# Fitting a helical minibinder to a response regulator domain

The surface this binder covers is a largely hydrophobic patch, rich in phenylalanines and bordered by acidic side chains and exposed backbone. It belongs to a response regulatory domain-containing protein from Alphaproteobacteria.

The target sequence: MQVLIVESSPEIGRLWQRHLERQGMSVSLVAGQDEALQKLQTTAPDLIVLDLVLGDGSAFAIADYANYRHPDTRVIFTTNSSFFSDGSIFQHVANACAFLPKEVDPEDLTAMVEHYGKAAS

The starting minibinder: SLASRRLLKLVKDAQNMTPEEVVEEGVRILKEAGKGSKEVLEKSKEFLKGMKEYRGDSRAFQEAVTVYAMFVMSVVRQ

The binder's fourth helix does most of the touching, from R59 and E63 near target V53 to R77, which forms a salt bridge with target D64. Helix 1 rests against target F60, and helix 3 reaches target F83, I89 and H92.

Every structure and every change in binding described here is a computed prediction rather than a measurement. Each candidate is made from the baseline, the best design so far, and compared with it.

## The fourth helix and the surface beneath it

How does E63H rate as a change to the binder? Harmful, the prediction says. The binder's glutamate lies against target L52, V53, T79 and F84, hydrogen bonding to T79 and to the backbone of N80 and S81. With histidine, the complex cannot be modelled with confidence. A carboxylate is well suited to accepting hydrogen bonds from backbone, and a bulkier, mostly neutral ring probably cannot reproduce that arrangement.

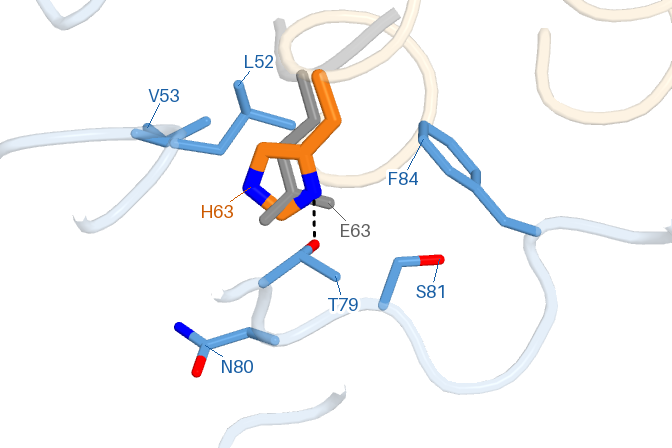
Binder substitution E63H beside target L52, V53, T79, N80, S81 and F84, with the old side chain gray, the new one orange and target residues blue. Here and below, any dashes link polar atoms that lie close in one sampled model; a bond that most other predictions lack is treated as absent in the text.

Is predicted binding gained or reduced with M70L? Gained, and this candidate becomes the baseline. Methionine, in the middle of helix 4, contacts target A59, F60, A63, F77 and V93. Leucine keeps F60, F77 and V93 while giving up the alanines. A branched, less flexible side chain may settle into this hydrophobic pocket at a lower cost in lost motion.

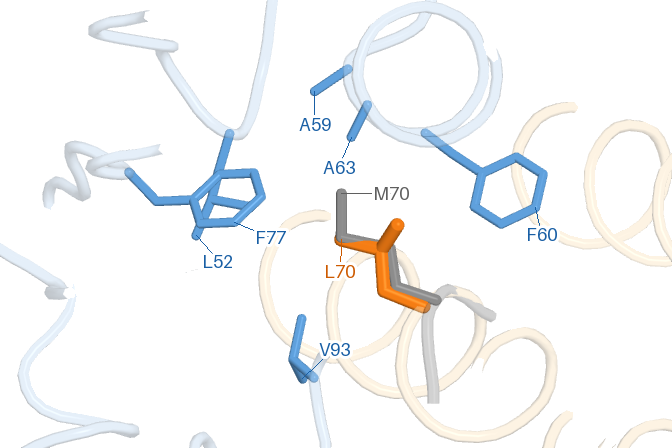
M70L among target A59, F60, A63, F77 and V93.

What should we expect of L7F/R59N relative to the baseline? Severely impaired binding. On helix 1, phenylalanine meets target F60 as leucine does, and binder L8 picks up target A61. On helix 4, arginine lies along target V53 and N80, whereas asparagine only grazes V53. Losing that reach may outweigh any relief of repulsion from target K102, but the effects of the two substitutions cannot be separated.

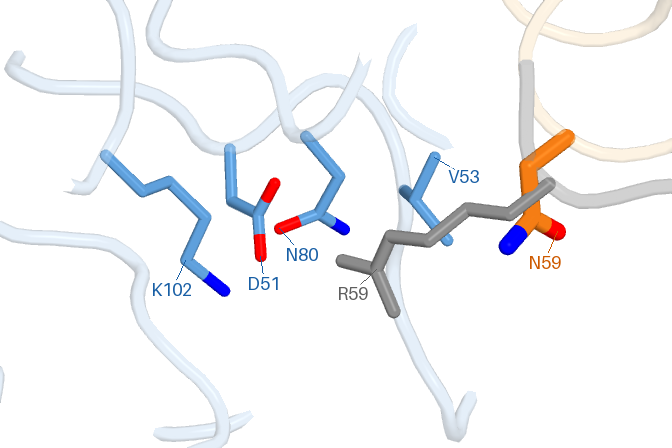
R59N near target D51, V53, N80 and K102.

Is A60Q predicted to improve on the baseline? No, the two are roughly equal. This helix 4 alanine just brushes target S81, and glutamine just brushes N80. Nearby contacts shift in both directions: binder Y54 gains a hydrogen bond to target S81, for example, while binder E63 trades target F84 for N80. The position seems peripheral, and alanine stays.

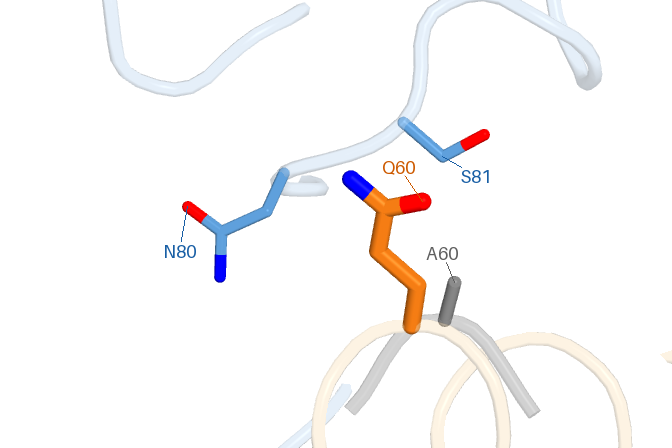
A60Q beside target N80 and S81.

## Around target F60 and V93

Would V11Y/F47W be worth keeping? No, predicted binding declines sharply. On helix 1, valine touches target F60, while tyrosine lies against S58 instead. On helix 3, tryptophan retains the phenylalanine's contacts with target F83 and I89 and adds F84. Either enlarged side chain could be straining the fit, and the added contact is no guarantee of a better design.

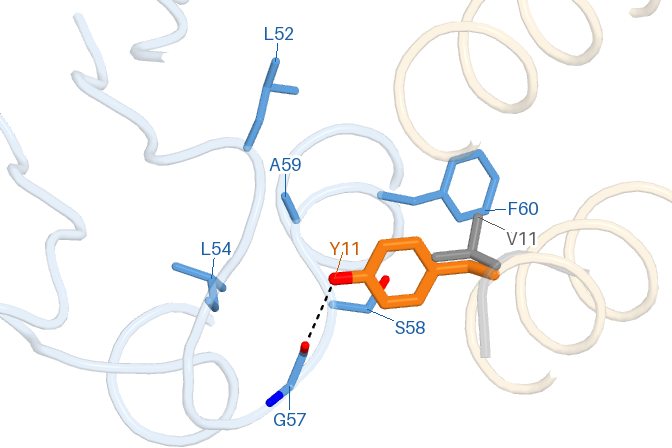
V11Y near target S58, A59 and F60.

Does L70P weaken binding? Yes, greatly, according to the prediction. The binder's leucine sits against target F60, F77 and V93, and the proline candidate has no reliable placement on the target. Proline lacks the backbone hydrogen that a helix needs and has little reach, so it probably distorts helix 4 while leaving the pocket unfilled.

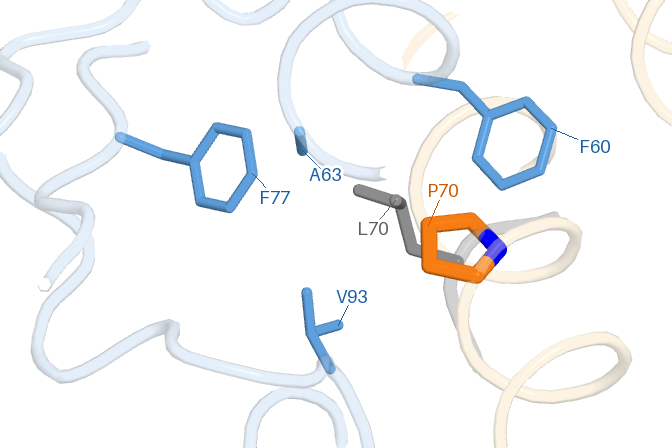
L70P among target F60, A63, F77 and V93.

How would you rate S74D? Neutral, most likely, as modelled. Near the end of helix 4, serine hydrogen bonds to the backbone of target H92 and touches A94. Aspartate keeps only the A94 contact. That hydrogen bond appears dispensable, perhaps because water can replace it at the edge of the interface. With nothing gained, serine remains.

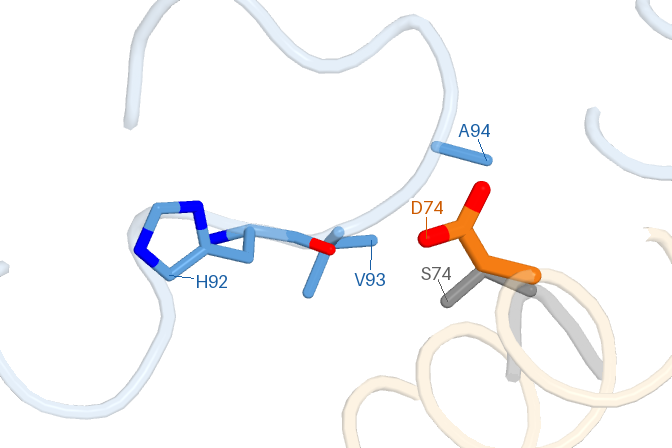
S74D beside target H92, V93 and A94.

Does V11A raise or lower predicted binding? Neither; it is essentially unchanged, and valine stays. Shortening this helix 1 side chain turns its contact with target F60 into a faint brush with S58 and F60. Valine therefore seems to contribute little, which suggests that losing its F60 contact is not enough to explain V11Y/F47W.

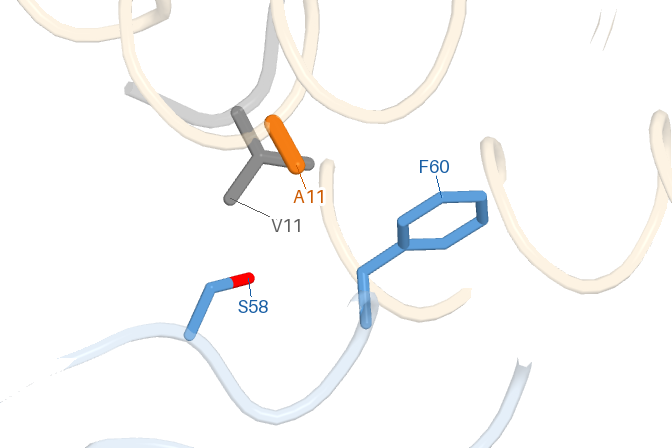
V11A near target S58 and F60.

## Target F84 and its neighbours

What is the expected outcome of V67W against the baseline? Binding is likely impaired. This helix 4 valine nestles against target L52, F84 and F99, and tryptophan touches the same residues. Elsewhere, binder S74 gains target V93, and binder Y54 loses its hydrogen bond to the backbone of target F83. Such shifts suggest that the large ring nudges the binder out of its preferred seat.

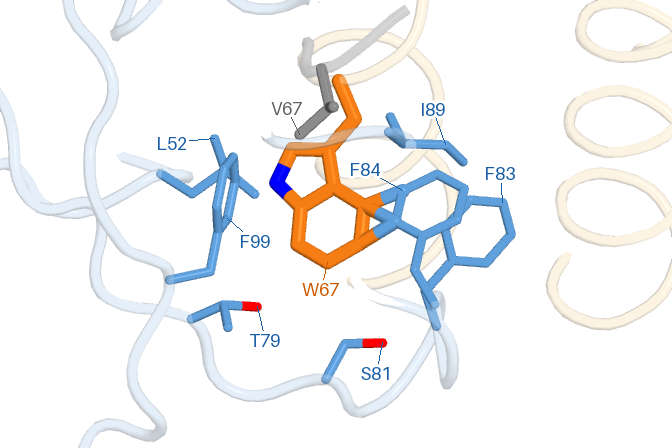
V67W among target L52, F83, F84 and F99.

Is V67Y, then, predicted to be an improvement? No, it is a step backward. Tyrosine keeps target F84 and F99 and reaches F90, but lets go of L52. Both aromatic replacements fare worse than valine, so the space under binder position 67 probably suits a compact side chain.

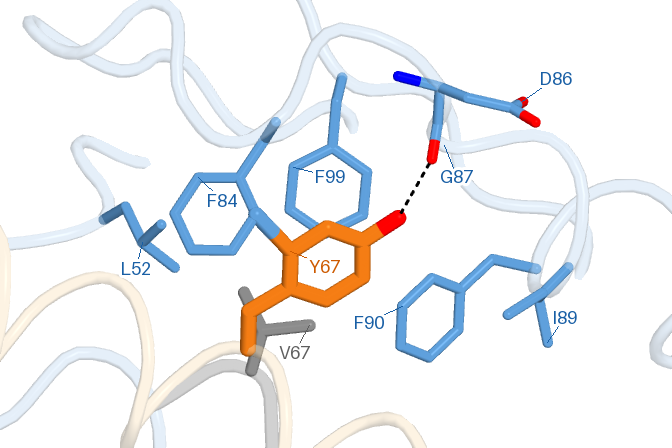
V67Y among target L52, F84, F90 and F99.

Would adopting K43S be worthwhile? Not especially; computed binding barely changes. In the baseline, this helix 3 lysine only skims target S88 and H92, and serine makes no lasting contact. A flexible side chain on the rim presumably has little to lose, and the baseline keeps its lysine.

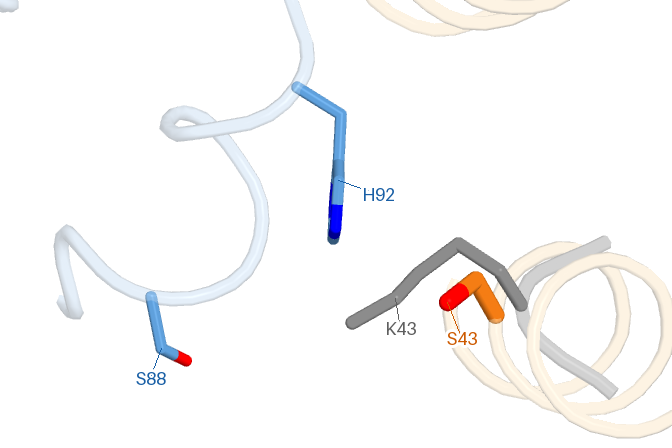
K43S near target S88 and H92.

Does Q62Y/E63R weaken binding? Yes, the predicted loss is large. On helix 4, Q62 leans on target V53, while E63 hydrogen bonds to target T79 and the backbone of N80 and S81. The candidate yields no trustworthy bound structure. Arginine puts a long, positive hydrogen bond donor where an acceptor sits, a plausible cause given E63H, although the tyrosine may contribute.

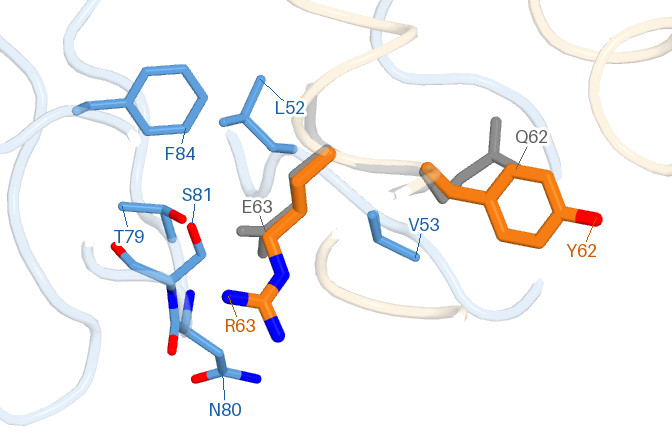
Q62Y/E63R laid onto the baseline's pose, beside target L52, V53, T79, N80, S81 and F84.

How does the pair E63H/F71E rate? Very harmful in the prediction. Again the binder cannot be placed confidently. Histidine replaces the hydrogen bonding glutamate, and further along helix 4 a charge replaces the ring that rests on target H92. E63H is already unfavorable alone, and F71E may add to the damage, though it is not tested separately.

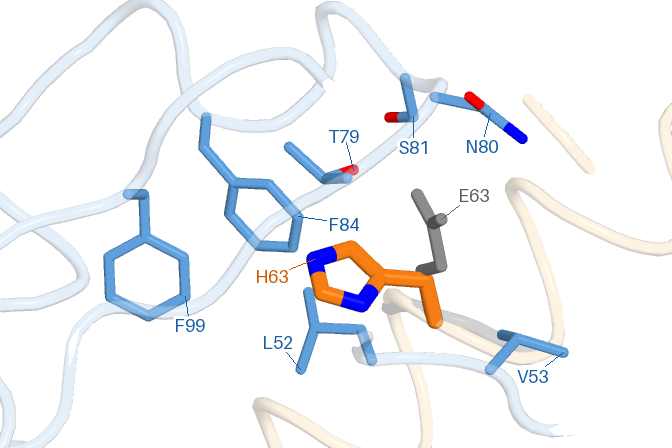
E63H, with the candidate laid onto the baseline's pose, near target T79, N80, S81 and F84.

## Across the patch, from target D64 to F83

Is binding gained or reduced with S4R/L70I? Gained, by prediction, and both substitutions enter the baseline. On helix 1, arginine turns serine's hydrogen bond with target D64 into a salt bridge. On helix 4, isoleucine keeps target F60, F77 and V93 and adds A63. Binder V67 also gains target V93, binder S74 bonds to the backbone of target A94, and binder R77 meets target Y68. Charge pairing, a snugger helix or both could be responsible.

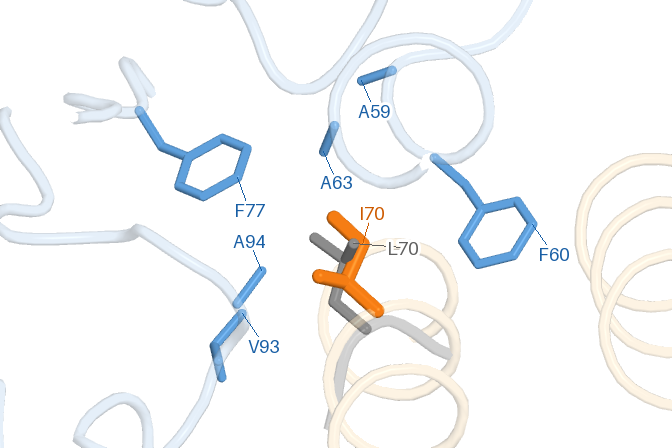
L70I among target F60, A63, F77 and V93.

What do you expect from L8Y/Y54H? Predicted binding is comparable to the baseline, so neither is carried forward. On helix 1, tyrosine keeps the leucine's contacts with target F60 and A61 and adds S58. On helix 3, histidine still touches target F83 but lacks the hydrogen bond to its backbone, and binder S74 loses its bond to target A94. These changes may be individually small, or they may cancel.

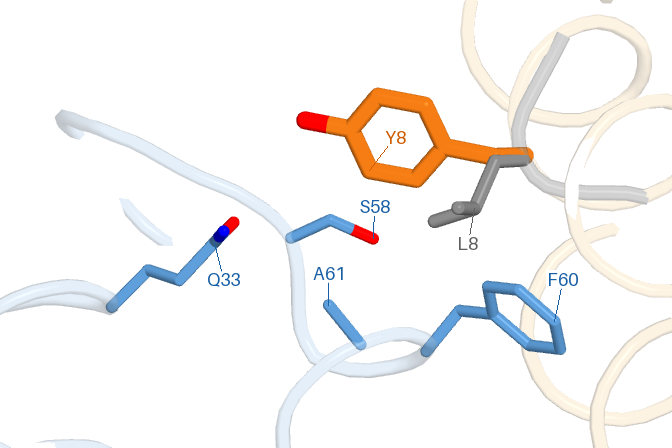
L8Y near target Q33, S58, F60 and A61.

Is F47Y predicted to do better than the baseline? No, about the same. Here the helix 3 phenylalanine rests on target I89, while tyrosine makes only glancing contact with I89 and V93. The added hydroxyl finds no evident partner on the target, and phenylalanine stays.

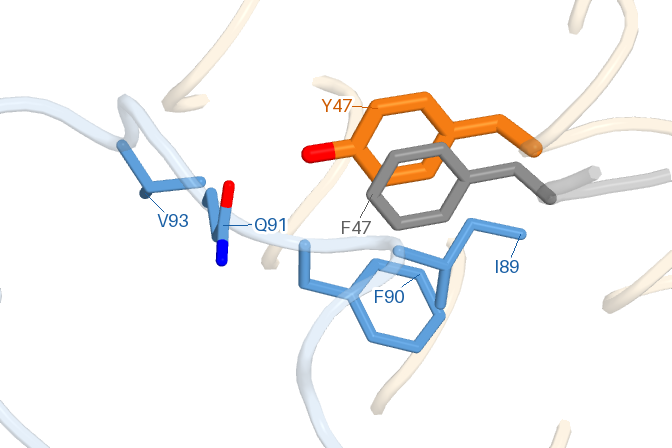
F47Y beside target I89, F90, Q91 and V93.

Would A64I be worth keeping? Yes, modelled binding improves, and it joins the baseline. This helix 4 alanine hardly reaches target F84, whereas isoleucine presses against both F83 and F84. Covering those aromatic rings with a larger hydrophobic side chain probably explains the gain, which comes even though binder Y54 loses its hydrogen bond to the backbone of target F83.

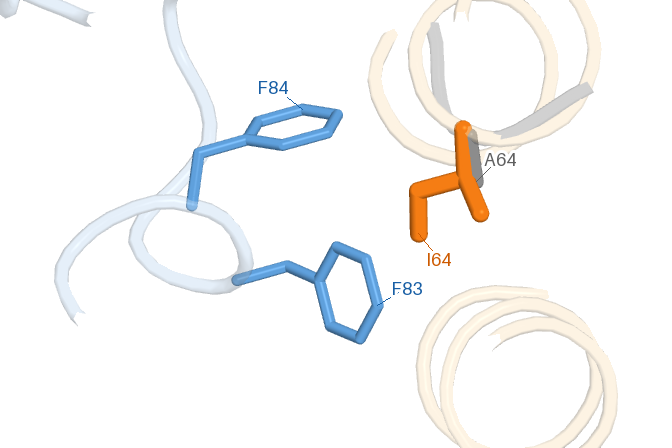
A64I beside target F83 and F84.

## The interface as a whole

The best design overall is this last candidate: SLARRRLLKLVKDAQNMTPEEVVEEGVRILKEAGKGSKEVLEKSKEFLKGMKEYRGDSRAFQEIVTVYAIFVMSVVRQ

It differs from the start by S4R/A64I/M70I, with position 70 changing by way of leucine. It is predicted to bind far better than the starting design, and its interface is modelled with confidence.

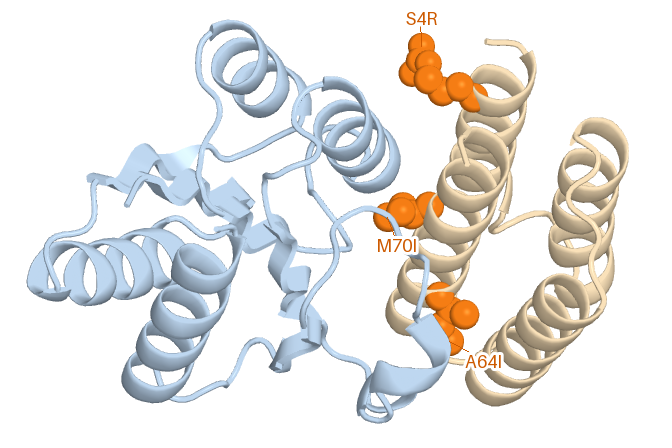
The whole final complex, with the target pale blue, the binder pale orange and the side chains that differ from the start as orange spheres.

So what does this target want from a binder? The predictions favor a helix bearing branched hydrophobic side chains, each sized to its site. Binder position 70 faces target F60, F77 and V93, where leucine beats methionine and isoleucine features in the best design. At binder position 67, valine suits target L52, F84 and F99 better than either aromatic tried. Binder position 64 has room to grow from alanine to isoleucine against target F83 and F84.

Among polar residues, the predictions favor keeping binder E63, whose carboxylate engages target T79 and the backbone of N80 and S81. In the final model, binder R59 and R77 pair with target D51 and D64, respectively. The case for binder R4 is less certain, since it arrives together with I70 and its salt bridge is absent from the final model.

Binder positions 43, 60 and 74 tolerate the substitutions tried without gaining from them. What the predictions disfavor is histidine at 63, large rings at 67 and proline at 70. They also give reason for caution about arginine at 63, a shortened side chain at 59, a charge at 71 and extra bulk at 7, 11, 47 or 62, although each of those is seen only as part of a pair.